Researcher: The target is the lipid-binding serum glycoprotein N-terminal domain-containing protein of Biomphalaria glabrata.

Target sequence: MASYRHVLLALIPVALWWMCQEIQTDKTFAVNLAIDSTSLYEFMKDPRNLPKIHPKIRQVSNLQVEGQVTKFNFTESYLLINLTFPMTLEADDTNLVLNYQTASSVADVKVDLYIKKLTRPQQSTMGSARPTVSVDGRLTIKAWRILSYMTCSQLVHIWTSTLMATSAFIPGS

Starting binder: DDEYDIRSSGTVRLPAENFGLPQGDYYFLHITRKKTGFAAAILVPEEVAKDPEKFKAKVRELKDASDDDLKRKAYKAVLN

A model of the two together, with the target as the first chain:
Amino acid sequence: MASYRHVLLALIPVALWWMCQEIQTDKTFAVNLAIDSTSLYEFMKDPRNLPKIHPKIRQVSNLQVEGQVTKFNFTESYLLINLTFPMTLEADDTNLVLNYQTASSVADVKVDLYIKKLTRPQQSTMGSARPTVSVDGRLTIKAWRILSYMTCSQLVHIWTSTLMATSAFIPGS
Amino acid sequence: DDEYDIRSSGTVRLPAENFGLPQGDYYFLHITRKKTGFAAAILVPEEVAKDPEKFKAKVRELKDASDDDLKRKAYKAVLN
């Protein structure tokens, strides 16, 4: 009879194999704000505004614009370490859609933002400003299972926080 | 209380549990304390935000909270 130690050690390779499988994870979120929809779209379309609102992005560099596609690098700060990644932003001026995509050897991350004007105001309570814009977000992560598990709720938090922060820079409509 | 500015800035829908917050719809409140410059964003469940008595109780709770308590409850906290 093998010892319990041998059985436990045999489970480690199986667990590692399972956690290193590449998976695709899709999450949706929505944010409604009391700001002008066109102004929100134009603010987000300029990647130089990302360091102003994104909790992790410190700078944007190597900006290259070709039509509706903007390629740039973004730098994130983690404790004492700065990491720079490529980003592709694809804009659809007709439908007010922004697609942010970054790819690396360990993960592909895509964020779609669908911006639309609210023509019938959402019910406002407590005397707050009525929402005038809706942003529907779709987050897609293609990465090893362990990376997806570690990052999914953090990315949702980051992008909802980024959208919330735009209110400081964009006048209400 | 006159030392706090609390305002609703919009709503957010979360897809699944996120930092201890279950999936659902939330109102987000910006809270600013004039004396210290402390600022936080707090998520309030939609059912609480839509009930005037529950919302008044929540606002009173937040006005009485310390900055440390608000940091723990905050979806986003900023000092300075």

Modeller: All structures and binding effects here are predictions from modelled interfaces, not measurements.

Researcher: What happens when the first trial mutates the binder from T to N at position 11 and Y to R at position 75?

Modeller: The pair is predicted to be strongly deleterious. Binder T11, in the first strand, hydrogen-bonds to target N32, including backbone to backbone. Binder Y75, in the fourth, packs against target H157 and M164 and hydrogen-bonds to H157 and T160. The variant has no reliable placement, and either mutation could be responsible.

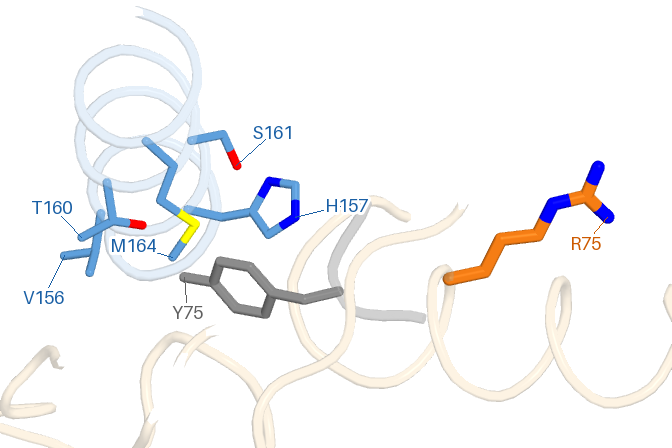
Y to R at position 75 is overlaid on the earlier pose near target H157, T160 and M164, with the old side chain gray, the new orange and target residues blue. Here and below, any dashes link polar atoms that lie close in one sampled model; the description keeps to bonds found in a majority of the models.

Researcher: And D to P at position 51?

Modeller: That is predicted to be severely damaging, with no dependable docking. Binder D51 sits in a loop without lasting target contact, so contacts don't explain it. Proline may distort the loop.

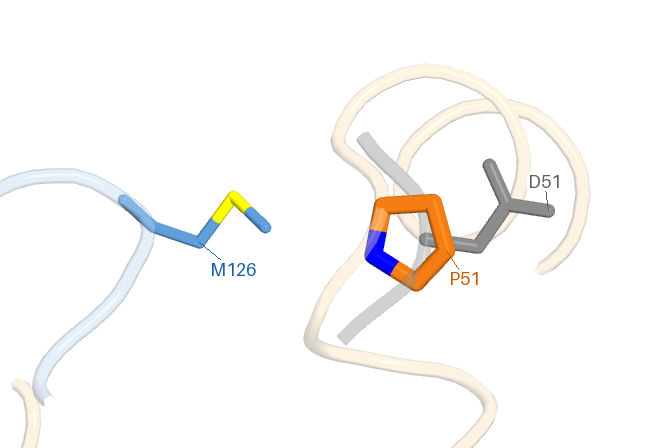
D to P at position 51 is overlaid on the earlier pose, with target M126.

Researcher: What about R to Y at position 13 with F to K at position 19?

Modeller: Together they are predicted to be beneficial, giving a new incumbent. Binder Y13 keeps arginine's packing and backbone pairing with target A30 and adds packing against F29. In the following loop, binder K19 retains phenylalanine's contact with target H157 but loses Q154. An aromatic ring plausibly covers the target strand better, though neither mutation is tested alone.

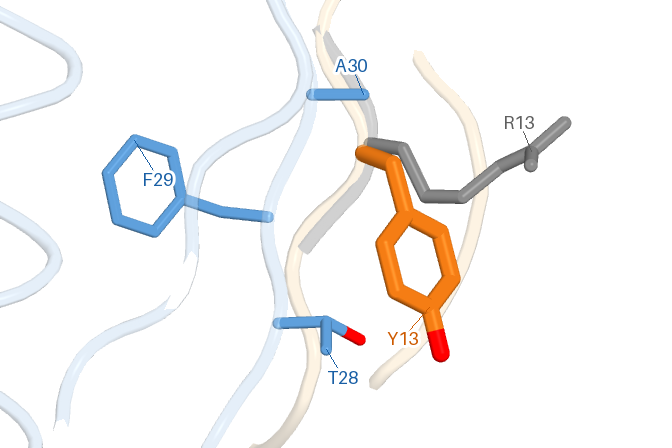
R to Y at position 13 is shown beside target T28, F29 and A30.

Researcher: How does S to Q at position 8 fare with Y to T at position 75?

Modeller: The prediction is strongly deleterious, and the binding mode becomes uncertain. The incumbent's first-strand S8 makes a backbone hydrogen bond to target S128. Threonine at 75 is probably too short to span target H157 and M164, but the effects can't be separated.

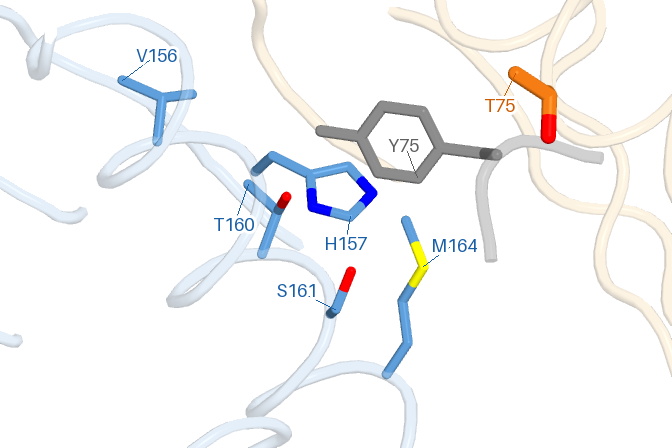
Y to T at position 75 is overlaid on the earlier pose near target H157, T160 and M164.

Researcher: Take T to K at position 11 with Y to F at position 75.

Modeller: This too is predicted to be very damaging, leaving no credible pose. Phenylalanine keeps the ring but lacks the hydroxyl that probably bonds to target T160. Lysine also replaces a strand-favoring threonine beside target N32, so the hydroxyl's importance remains unproven.

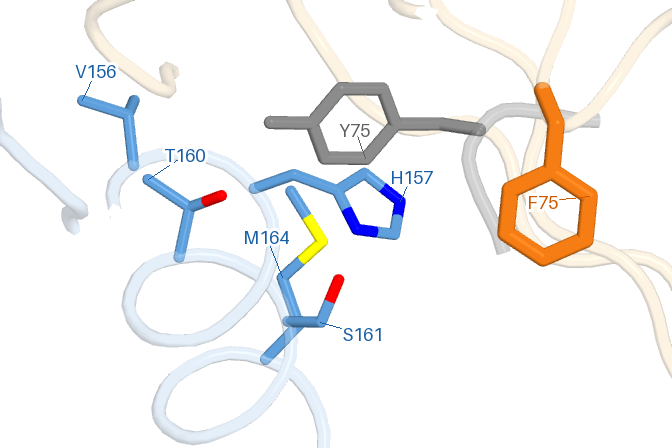
Y to F at position 75 is overlaid on the earlier pose near target H157, T160 and M164.

Researcher: And Y to K at position 75 alone?

Modeller: By itself it is predicted to be strongly deleterious, with no settled placement. This isolates binder Y75. I infer that its combination of a broad ring and a hydroxyl suits the target helix around H157, T160 and M164, and none of the replacements offers both.

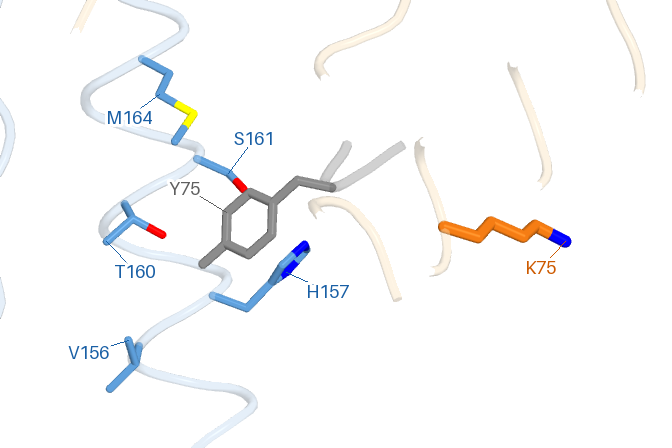
Y to K at position 75 is overlaid on the earlier pose near target H157, T160 and M164.

Researcher: What about T to I at position 11 with L to K at position 29?

Modeller: A severely damaging effect is predicted, and docking is unreliable. Isoleucine suits strands but cannot hydrogen-bond to target N32 through its side chain. Binder L29, in the second strand, has no persistent target contact, so lysine there might instead disturb the fold.

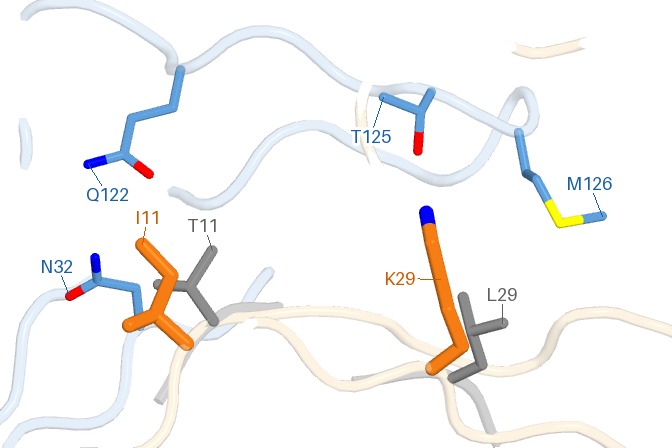
T to I at position 11 and L to K at position 29 are overlaid on the earlier pose, with target N32, Q122, T125 and M126.

Researcher: Consider N to H at position 18 with L to I at position 43.

Modeller: These are predicted to be highly deleterious, with no trustworthy pose. The incumbent's loop residue N18 hydrogen-bonds to the backbone of target S153, while its third-strand L43 only grazes target M164. A bulkier histidine may miss that bond, or isoleucine may upset the sheet's packing.

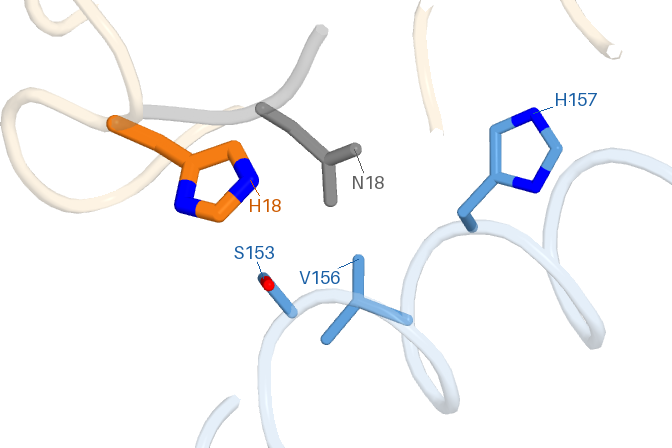
N to H at position 18 is overlaid on the earlier pose near target S153, V156 and H157.

Researcher: How about R to G at position 7 with P to A at position 15?

Modeller: The combination is predicted to be very damaging and cannot be placed with confidence. Binder R7 makes no stable target contact, but glycine could loosen its strand. Binder P15, in a loop, nestles against target K27, T28 and V156, where alanine would offer less surface and rigidity.

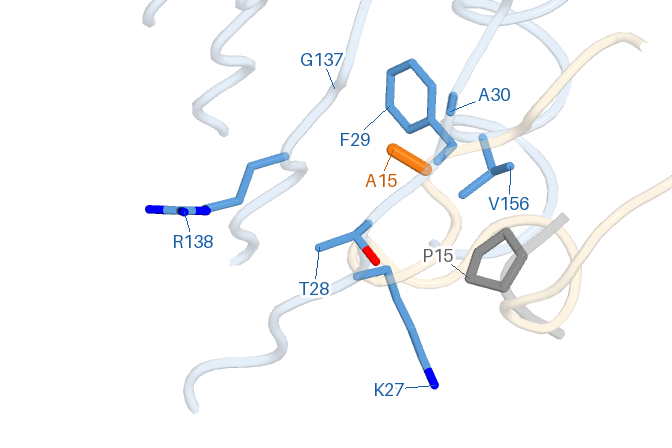
P to A at position 15 is overlaid on the earlier pose near target K27, T28 and V156.

Researcher: What does H to L at position 30 do?

Modeller: It is predicted to be strongly deleterious. Binder H30, in the second strand, only brushes target M164 and S167. Leucine packs against target S167 and A168, and the binder shifts. Its Y27 gains target T125 and its L43 gains M164, but its V12 loses M164 and its Y13 loses F29. The new packing seems to come at the expense of the first strand's fit.

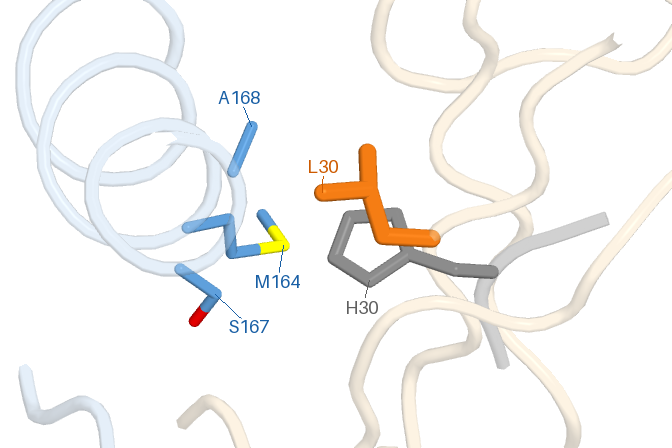
H to L at position 30 is shown with target M164, S167 and A168.

Researcher: And Y to F at position 4 with F to M at position 55?

Modeller: This pair is predicted to be advantageous and joins the incumbent. Binder position 4, in the first strand, has no regular target contact either way. In the binder's second helix, F55 packs against target M126, whereas M55 only skims T125 and M126. Binder Y27 gains packing against T125. Flexible methionine may let that target loop settle, but neither mutation can take sole credit.

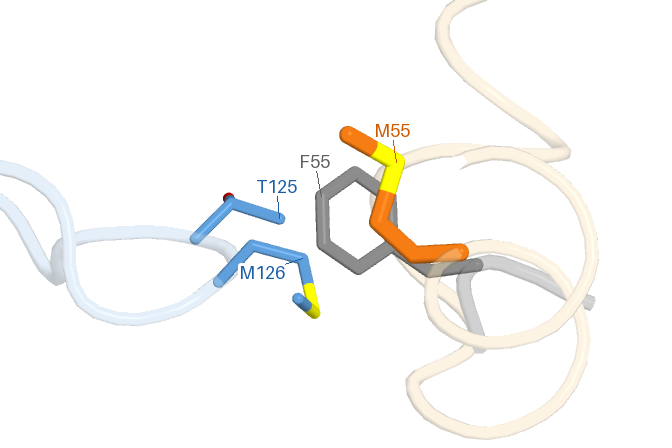
F to M at position 55 is shown with target T125 and M126.

Researcher: What about H to N at position 30?

Modeller: Asparagine is predicted to be beneficial and is carried forward. Where histidine makes only glancing contact with target M164, binder N30 hydrogen-bonds to its backbone. Taken with the leucine result, this suggests that the site prefers a compact hydrogen-bond donor to a ring or hydrophobic bulk.

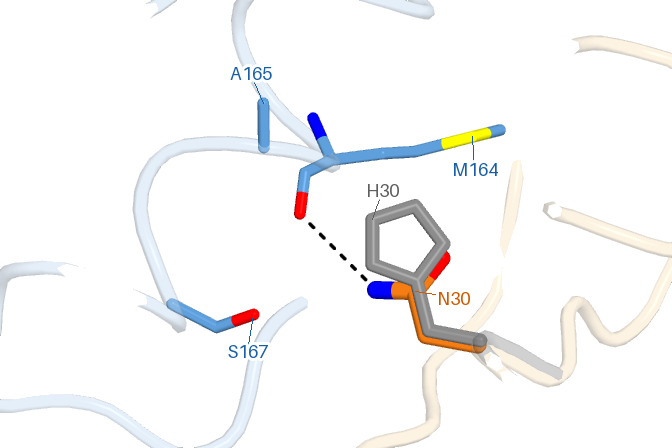
H to N at position 30 is shown with target M164, A165 and S167.

Researcher: Take N to D at position 18 with K to E at position 56.

Modeller: The predicted effect is severely damaging, with no convincing pose. Binder N18 packs against target S153 and bonds to its backbone, probably as a donor, a role aspartate cannot fill. Binder K56, in the second helix, has no consistent target contact, though its charge reversal could contribute.

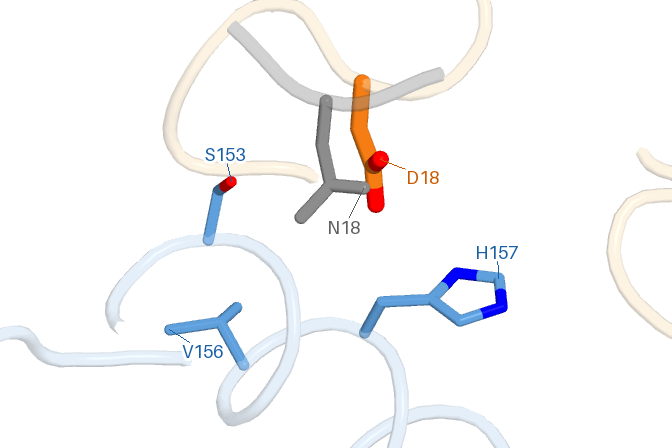
N to D at position 18 is shown near target S153, V156 and H157.

Researcher: And P to D at position 15?

Modeller: Alone, this mutation is predicted to be strongly deleterious, leaving the placement uncertain. The binder's rigid, nonpolar proline presumably both shapes its loop and fits against target K27, T28 and V156. Aspartate, like alanine, lacks that ring, and it also brings a charge.

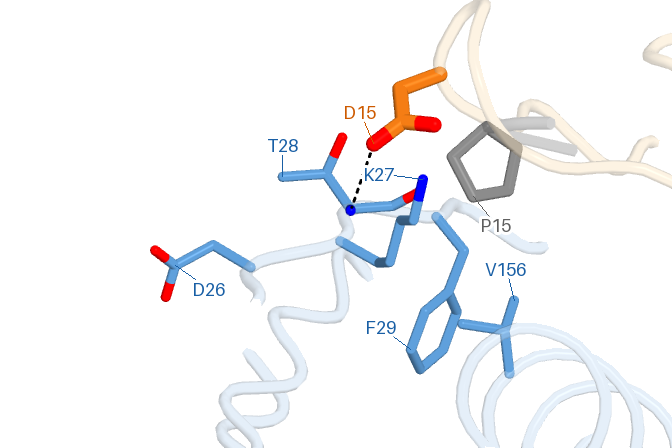
P to D at position 15 is shown near target D26, K27, T28 and V156.

Researcher: What about F to V at position 28 with K to R at position 76?

Modeller: They are predicted to be highly damaging, with no reliable docking. The incumbent's second-strand F28 packs against target V31, L33 and M164, a hydrophobic patch that valine may underfill. Its fourth-strand K76 rests against target S161, where arginine keeps the charge but adds bulk. Either could matter.

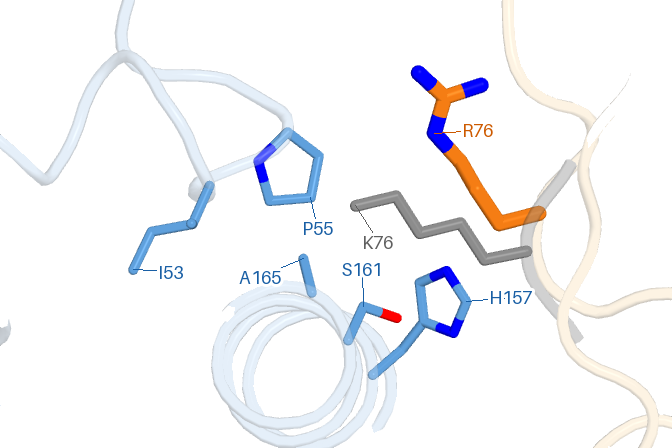
K to R at position 76 is overlaid on the earlier pose near target I53, P55, H157, S161 and A165.

Researcher: Which design is best overall?

Modeller: The incumbent, carrying Y to F at position 4, R to Y at position 13, F to K at position 19, H to N at position 30 and F to M at position 55. Together they are predicted to be strongly advantageous over the start, with a confidently modelled interface.

Final binder: DDEFDIRSSGTVYLPAENKGLPQGDYYFLNITRKKTGFAAAILVPEEVAKDPEKMKAKVRELKDASDDDLKRKAYKAVLN

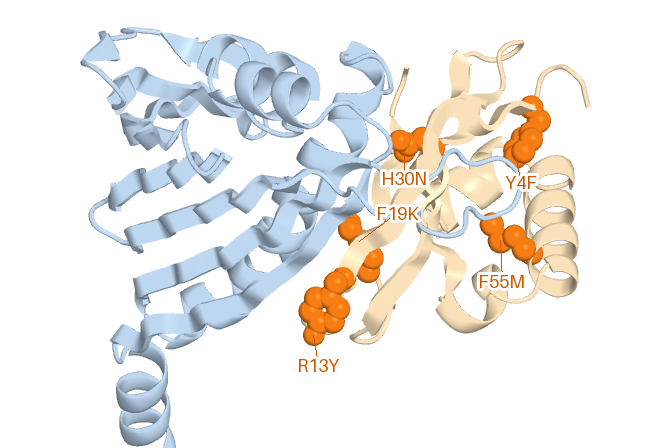
The final complex shows the target in pale blue, the binder in pale orange and the side chains that differ from the start as orange spheres.

Researcher: What does this target want from a binder?

Modeller: The predictions favor a binder strand paired with target A30 and N32, carrying threonine at 11 and an aromatic residue at 13, with hydrophobic V12 and F28 covering target V31 and M164. Along the target helix, they favor tyrosine at binder position 75 against H157, T160 and M164, and asparagines at 18 and 30 bonding to the backbones of S153 and M164. Proline at 15 suits the spot between target T28 and V156. Single mutations support the choices at 15, 30 and 75, while the rest depend on contacts or paired changes. The predictions disfavor aspartate at 15, leucine at 30, lysine at 75 and proline at 51, even though that last position makes no lasting contact with the target.